The binder covers a largely helical surface of a bacterial DUF7660 domain-containing protein, where aromatic and aliphatic side chains lie among acidic ones, with loops at the margins. The binder is a nanobody (VHH) of 112 residues, numbered sequentially along its chain. All structures and outcomes here are computed, and no statement about binding has been tested by experiment.

Target sequence: MEDIHSRSEFVRFLENFRAEFQSSDFENTTLENFLEAMQFWIEDMDGYYQNMGKPECLGEETLTWQMLVDILEAARIYE

Starting nanobody sequence: EVQLVESGGGLVQAGGSLRLSCVASGITRNLLLVAWYRQPPGNERDWVATILGETTHYADSVKGRFTVSRDNAKNTLYLQMNSLEPEDTATYYCWDQRRKIWGQGTLVTVSS

Backbone model:
Amino acid sequence: MEDIHSRSEFVRFLENFRAEFQSSDFENTTLENFLEAMQFWIEDMDGYYQNMGKPECLGEETLTWQMLVDILEAARIYE
Amino acid sequence: EVQLVESGGGLVQAGGSLRLSCVASGITRNLLLVAWYRQPPGNERDWVATILGETTHYADSVKGRFTVSRDNAKNTLYLQMNSLEPEDTATYYCWDQRRKIWGQGTLVTVSS
């Protein structure tokens, strides 16, 4: 429910993310499709954070643990 | 073609609760990147809450009072709104960012 702010919270996220990755529900199931979706999301994500009113997430040198979570979640579904 | 339809709005007294629904039609997979926005009368549309995959995010003004959830069997996202205040009065919209579509909106009026 709360944002992820630490390395240990992120590692726990990854454990769950890996467990779900074997599901057939994901759009981007190959490594290539996953990386492509990741690229497109990262190109677009300032708009996402602007719409959410999170200016702390904008800028070319900003990457938080929560932003990394968002990138991974988006990569398996973004087109 | 995908369509989003919000429902559950209405008139409620301050301190009350409502649950909004956003039902998707024409979708073949779960609703995984959807946001709730609201537009107060005479103001711009403001972000309220987002689901991105399995993670949820909330605007500071609604944290602890509003909860998003998903019912995959019904292709529906919910916004549970508790401890409503007059400042929550707005038309509420759902937004599917993957497909870039808005719903039509549902009006919530919170009276004092």

In the starting model, Leu52 of CDR2 rests on the target's Trp41, Asp70, Glu73 and Ala74, and nearby His57 hydrogen-bonds to the target's Asp3 and Asp70. In CDR1, Leu32 lies against the target's Ile77, and Leu33 against its Trp41 and Tyr48. Arg98 of CDR3 forms salt bridges with the target's Glu27 and Glu79. Each variant is made from the best design so far and compared with it.

The first variant, R29Y/G53V, has a positive predicted effect and is carried forward. In CDR1, Arg29 had a salt bridge to the target's Glu27, whereas tyrosine finds no steady partner. In CDR2, Gly53 only grazed the target's Glu73, while valine packs against both Glu73 and Phe26. The added packing plausibly outweighs the lost charge pair, although the substitutions are not tested separately.

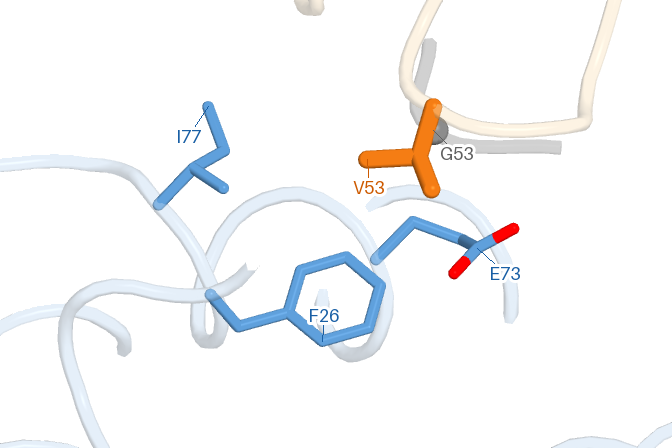
G53V beside the target's Phe26, Glu73 and Ile77, with the old side chain in gray, the new in orange and target residues in blue. Each close-up shows one of several predicted models, with close polar atoms joined by dashes; the text follows the consensus of the predictions, so the two can differ.

For L32T/T50A/T56L the predicted effect is negative. Leu32 had packed on the target's Ile77 and Thr50 on its Tyr48, while Thr56 made little contact. The variant has no reliable placement on the target, so its new contacts are unknown. Shortening two packing side chains may be the cost.

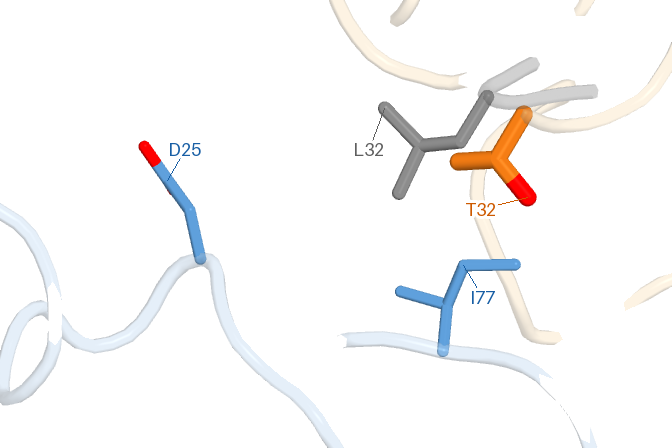
L32T with the target's Asp25 and Ile77.

V53H/H57S has a strongly negative predicted effect, and no dependable complex emerges. Histidine puts a polar ring where Val53 met the target's Phe26 and Glu73. Serine is probably too short to replace His57, which hydrogen-bonded to the target's Asp70 and lay against its Met52 and Gln66. Either change could be responsible.

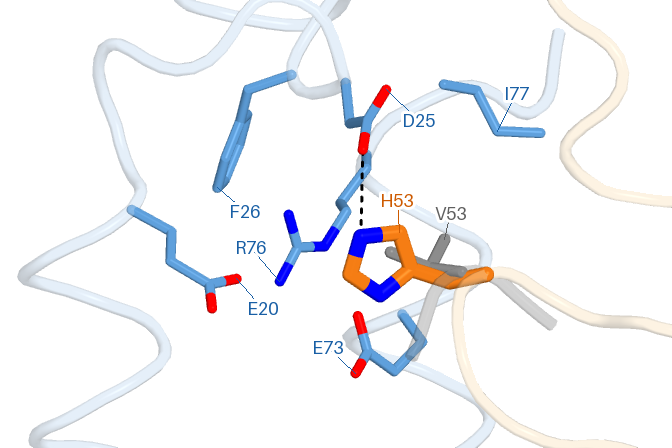
V53H among the target's Asp25, Phe26, Glu73, Arg76 and Ile77.

With V53K/E54R/T55Y, the predicted effect is strongly negative. Adding positive charge looks reasonable, since the binder's Glu54 sits near the like-charged Glu20 of the target, but the position of the nanobody becomes uncertain. All three side chains grow, including at position 55, where threonine only skimmed the target, so crowding may outweigh any attraction.

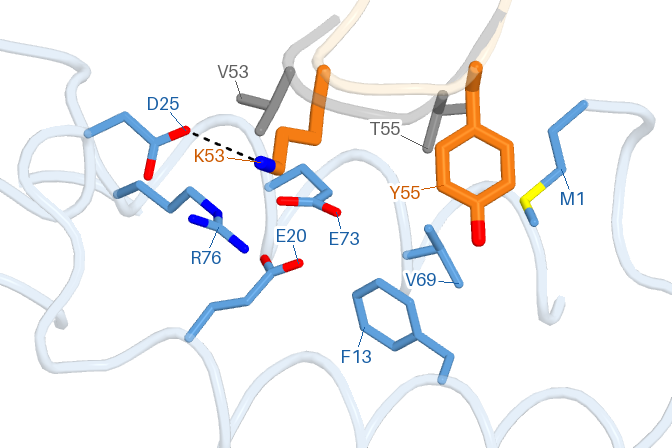
V53K/T55Y near the target's Glu20, Asp25, Val69, Glu73 and Arg76.

The predicted effect of L52V/V53Y is strongly negative, leaving no trustworthy arrangement to inspect. Valine shortens the reach of Leu52 toward the target's Trp41 and Ala74, while tyrosine brings a large ring to the site Val53 occupied beside the target's Glu73. Lost packing and added bulk are both plausible causes.

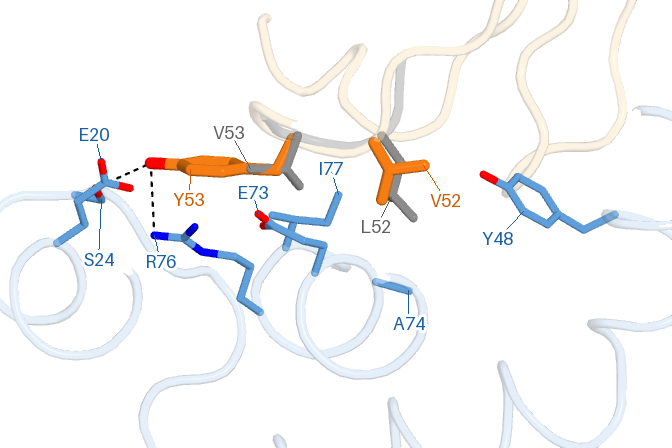
L52V/V53Y with the target's Tyr48, Glu73, Ala74, Arg76 and Ile77.

L33Y/L52V/H57Y gives a strongly negative predicted effect, without a settled binding mode. It alters both leucines that touched the target's Trp41 and replaces the histidine bonded to the target's Asp70 with a longer aromatic residue. L52V is shared with the previous variant, which casts suspicion on it without isolating it.

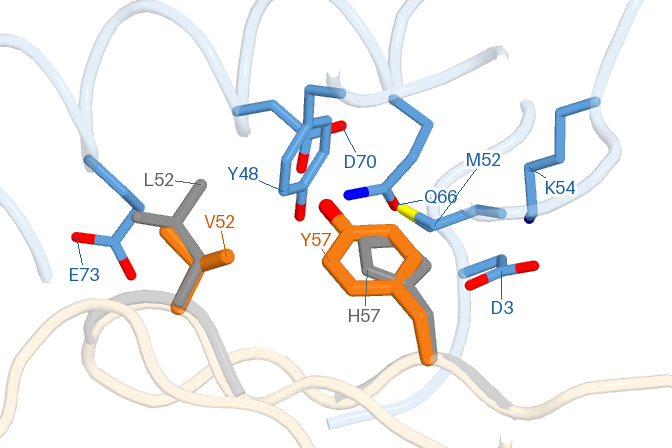
L52V/H57Y laid onto the earlier design's pose, with the target's Tyr48, Met52, Gln66, Asp70 and Glu73.

For V53G/E54R, the predicted effect is negative, and the docking is unresolved. Glycine gives up the packing of Val53 on the target's Phe26 and Glu73. Arginine removes the like-charge pairing with the target's Glu20, but any benefit from that is not enough to rescue the combination.

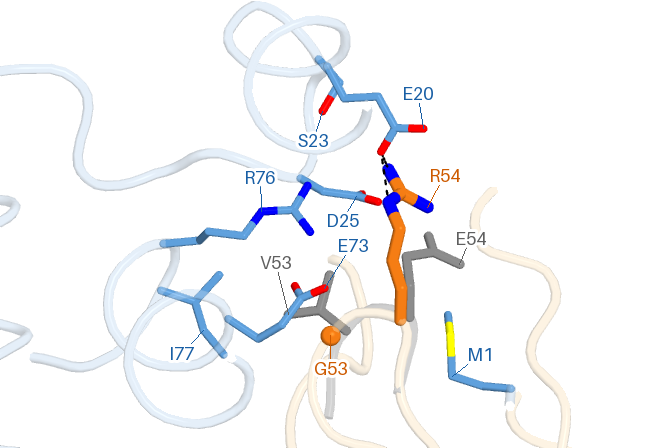
V53G/E54R near the target's Glu20, Asp25, Glu73 and Arg76.

Q97E, in CDR3, has an essentially neutral predicted effect and is not retained. Glutamine brushed the target's Trp41 and Tyr48, and glutamate brushes its Tyr48 and Asn51. The binder's Leu52 loses contact with the target's Trp41, and its Asn30 loses a hydrogen bond to the backbone of the target's Asp25, at no evident cost. Position 97 seems peripheral enough to accept a charge.

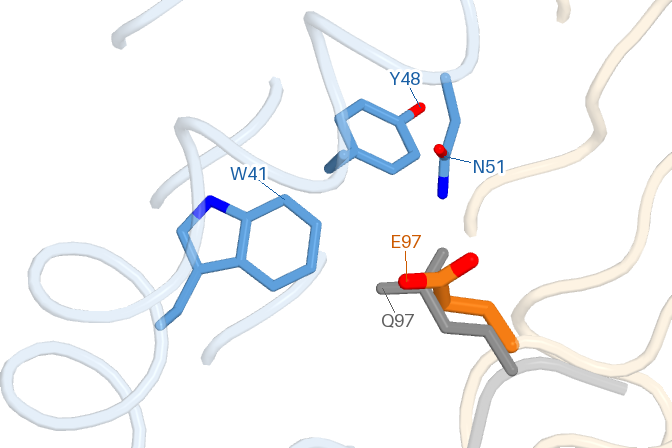
Q97E with the target's Trp41, Tyr48 and Asn51.

When L33R/Q97V is introduced, the predicted effect is strongly negative and no convincing complex forms. Leu33 had packed on the target's Trp41, and arginine brings a charge that is costly to bury in a hydrophobic patch. That is the likelier explanation, given how little Gln97 touched, but the valine cannot be excluded.

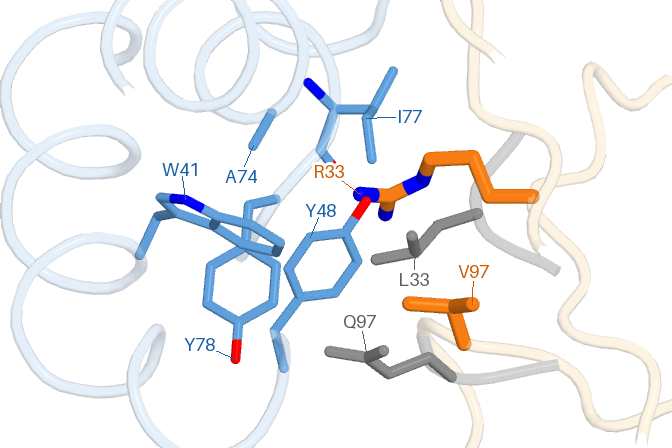
L33R/Q97V laid onto the earlier design's pose, with the target's Trp41, Tyr48, Ile77 and Tyr78.

E54G alone has a positive predicted effect, making this the best design so far. The hydrogen bond from position 54 to the target's Glu73 involves the backbone and survives, while the carboxylate near the target's Glu20 disappears. The binder's Thr55 now hydrogen-bonds to the target's Gln66 and packs on its Val69, though Asn30 and Arg98 lose hydrogen bonds to the target's backbone. Relief of repulsion and glycine's flexibility may together let CDR2 settle more closely.

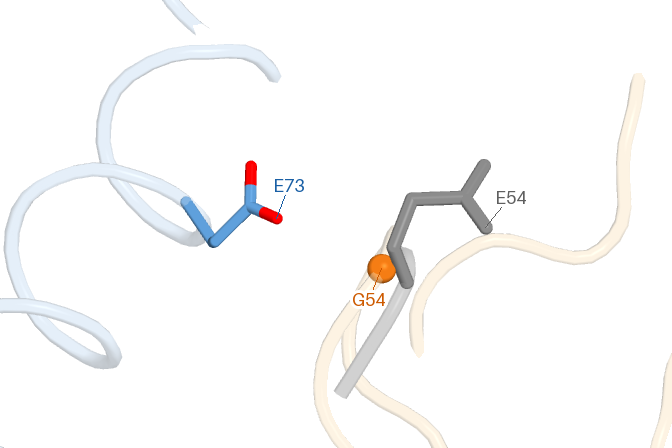
E54G beside the target's Glu73.

Y58W/R98L is about neutral in its predicted effect and is set aside. Position 58, at the end of CDR2, hardly meets the target with either ring. Leu98 gives up arginine's salt bridge to the target's Glu27 but keeps the packing on Ile77 and extends it to Tyr78. Hydrophobic contact apparently can compensate for the charge pair here.

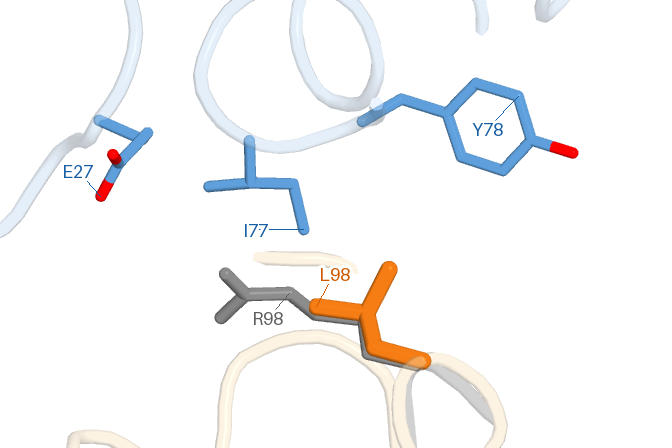
R98L with the target's Glu27, Ile77 and Tyr78.

The predicted effect of L52I/G54L is negative. Ile52 touches the same target residues as leucine did, namely Trp41, Asp70, Glu73 and Ala74. Leu54, however, lacks glycine's backbone hydrogen bond to the target's Glu73 and makes only glancing contacts in return. This points toward position 54, although a subtler cost of the isoleucine remains possible.

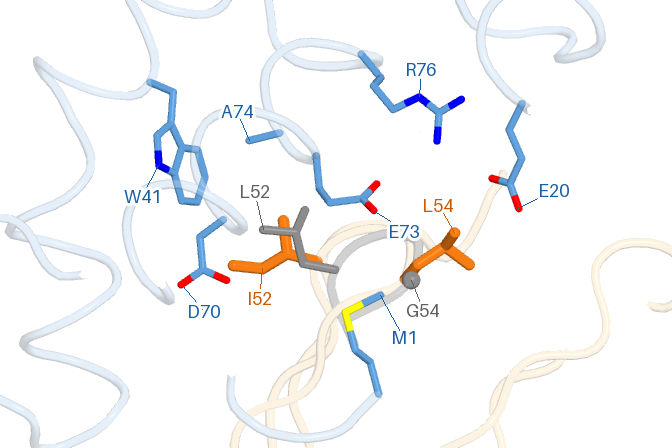
L52I/G54L with the target's Glu20, Trp41, Asp70, Glu73 and Ala74.

Y29S/L32K/Q97E has a positive predicted effect, and all three substitutions are kept. Ser29, like the tyrosine, has no stable contact, and Glu97 now packs on the target's Tyr48. Lys32 preserves leucine's packing on the target's Ile77, adds salt bridges to Asp25 and Glu27, and hydrogen-bonds to the backbone of Ser24. A long carbon chain with a positive tip suits this border between a hydrophobic residue and an acidic loop. Since Q97E alone was neutral, the lysine is the most likely contributor. The binder's Val53 also trades the target's Phe26 for its Asp25 and Arg76.

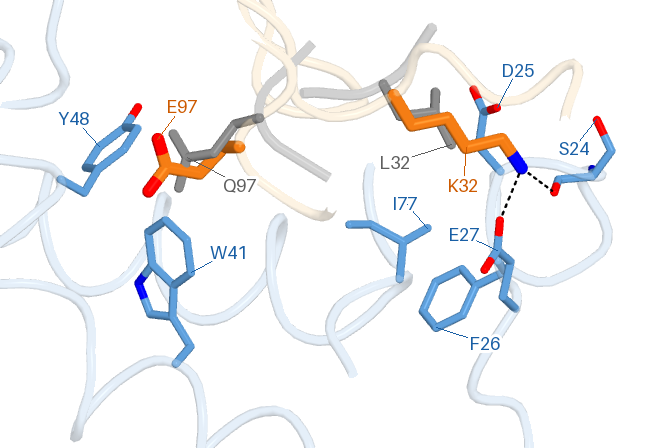
L32K/Q97E with the target's Ser24, Asp25, Glu27, Tyr48 and Ile77.

For L52Y/V53Y/E97D, the predicted effect is strongly negative, and the nanobody cannot be placed with confidence. Two large rings replace aliphatic side chains that both packed around the target's Glu73, probably overfilling the site. Aspartate also shortens the side chain that reached the target's Tyr48.

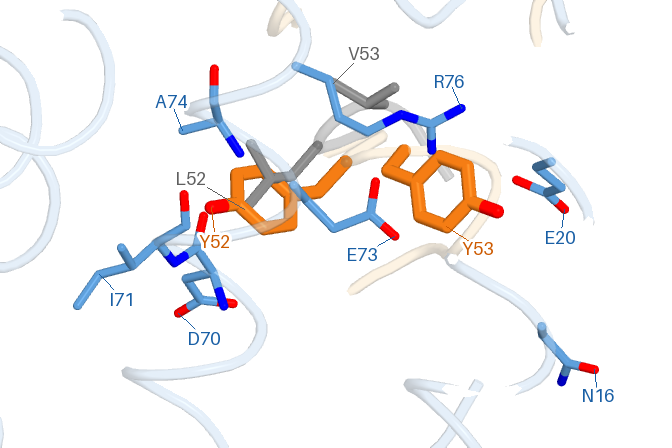
L52Y/V53Y laid onto the earlier design's pose, with the target's Asp70, Glu73, Ala74 and Arg76.

Reversing a charge with K32E has a negative predicted effect. Glutamate still packs on the target's Ile77 but loses lysine's salt bridges to Asp25 and Glu27 and its hydrogen bond to Ser24. The binder's framework Arg70 also loses its salt bridge to the target's Asp25. As a single substitution, this supports the inference that the acidic loop prefers a positive partner.

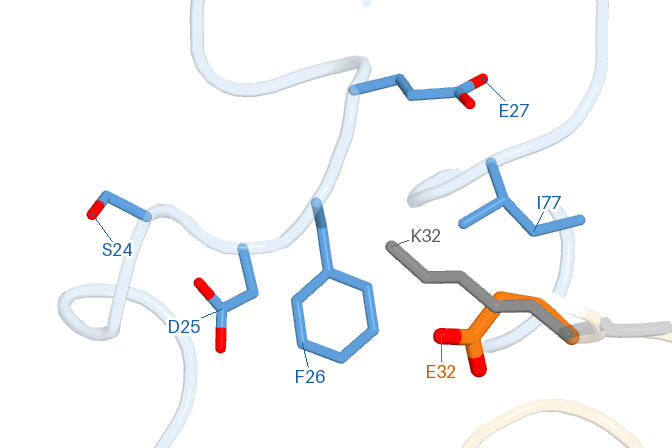
K32E facing the target's Ser24, Asp25, Glu27 and Ile77.

With N30G/L33Y, the predicted effect is positive, and the pair is carried forward. Position 30 has no persistent contact before or after. Leu33 lay on the target's Trp41 and Ile77, whereas tyrosine packs on Trp41 and Tyr48, an aromatic pair suited to another ring. The binder's Leu52 also gains both of these partners and its Thr55 regains the bond to the target's Gln66, although Lys32 loses its salt bridge to the target's Asp25. Glycine may help the loop adjust, so credit cannot be divided. The earlier setback with L33Y thus probably reflects the accompanying substitutions or the different background.

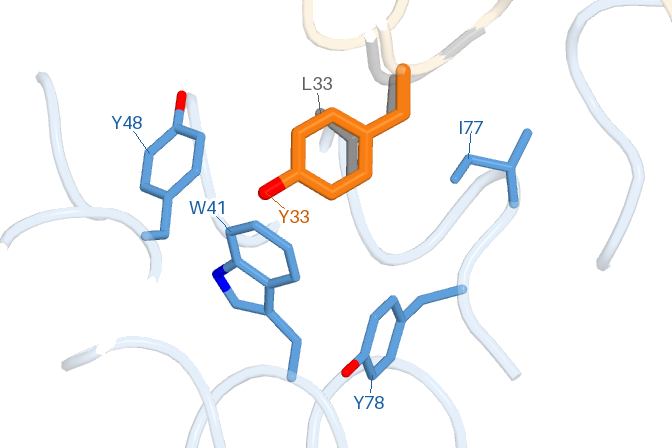
L33Y with the target's Trp41, Tyr48, Ile77 and Tyr78.

L52A/R98W has a strongly negative predicted effect and yields no well-defined complex. Alanine removes most of a side chain that spanned the target's surface from Trp41 and Tyr48 to Ala74. Tryptophan cannot make the salt bridges of Arg98 to the target's Glu27 and Glu79. Because leucine was tolerated at position 98, the loss of Leu52 or the bulk of tryptophan seems a better explanation than charge alone.

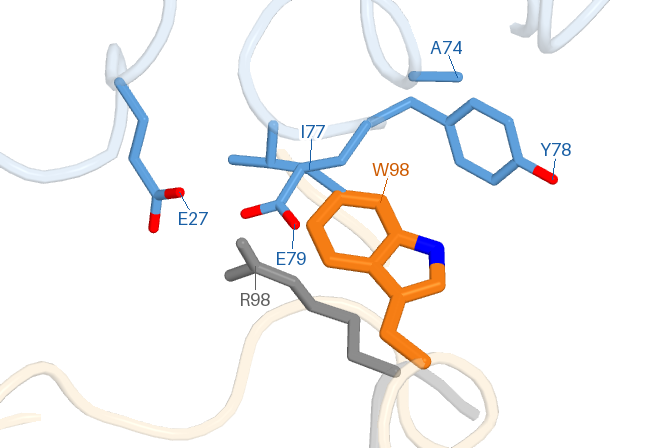
R98W laid onto the earlier design's pose, with the target's Glu27, Ile77, Tyr78 and Glu79.

The predicted effect of Y33L/G54I/T55N is strongly negative, with the binding geometry left in doubt. Leucine withdraws the ring from the target's Trp41 and Tyr48, isoleucine restricts the backbone that bonded to its Glu73, and asparagine replaces a threonine contacting its Gln66 and Val69. Earlier designs accommodated Leu33, so the CDR2 changes probably explain much of the decline.

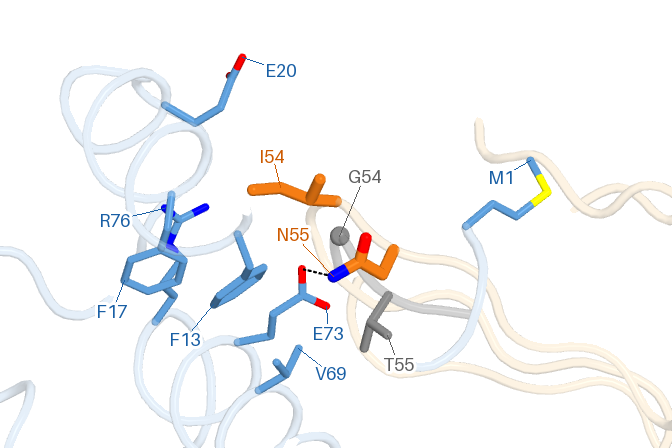
G54I/T55N near the target's Glu20, Val69, Glu73 and Arg76.

V53L, on its own, has a strongly negative predicted effect. Valine sat among the target's Asp25, Glu73, Arg76 and Ile77, and with leucine no credible placement is found. Since both are hydrophobic and differ by only one carbon, shape is the likely issue. A tight site would also fit the results with histidine, lysine and tyrosine.

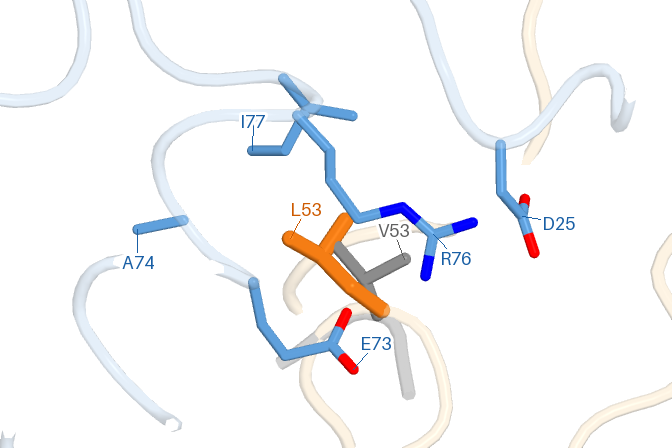
V53L laid onto the earlier design's pose, with the target's Asp25, Glu73, Arg76 and Ile77.

The best design overall is the one obtained with N30G/L33Y, which differs from the start by R29S/N30G/L32K/L33Y/G53V/E54G/Q97E. It is predicted to be far better than the starting nanobody, although confidence in its modelled interface is only moderate.

Final nanobody sequence: EVQLVESGGGLVQAGGSLRLSCVASGITSGLKYVAWYRQPPGNERDWVATILVGTTHYADSVKGRFTVSRDNAKNTLYLQMNSLEPEDTATYYCWDERRKIWGQGTLVTVSS

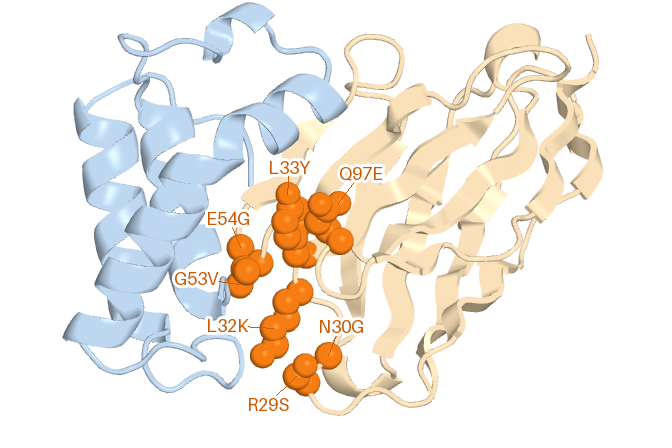
The whole final complex, with the target in pale blue, the binder in pale orange and side chains that differ from the start as orange spheres.

Against this target, the predictions favor a closely fitted CDR2. Leucine at binder position 52 spans the target's Trp41, Tyr48, Asp70, Glu73 and Ala74, and compact valine at 53 fits beside its Arg76 and Ile77. Glycine at 54 keeps the backbone bond to the target's Glu73 without presenting an acid to Glu20. Thr55 and His57 supply hydrogen bonds to the target's Gln66 and Asp70, respectively, though neither they nor Leu52 were varied alone.

Around this core, the predictions favor tyrosine at binder position 33 against the target's Trp41 and Tyr48, and positive side chains facing its acidic loops: Lys32 toward Glu27, framework Arg70 toward Asp25, and Arg98 toward Glu27 and Glu79, with hydrophobic packing by leucine a possible alternative at 98. They argue most directly against anything larger than valine at 53 and against an acid at 32 or 54. On the evidence of combined substitutions, they also disfavor shrinking or enlarging Leu52, replacing His57, adding bulk at 54 and placing arginine at 33.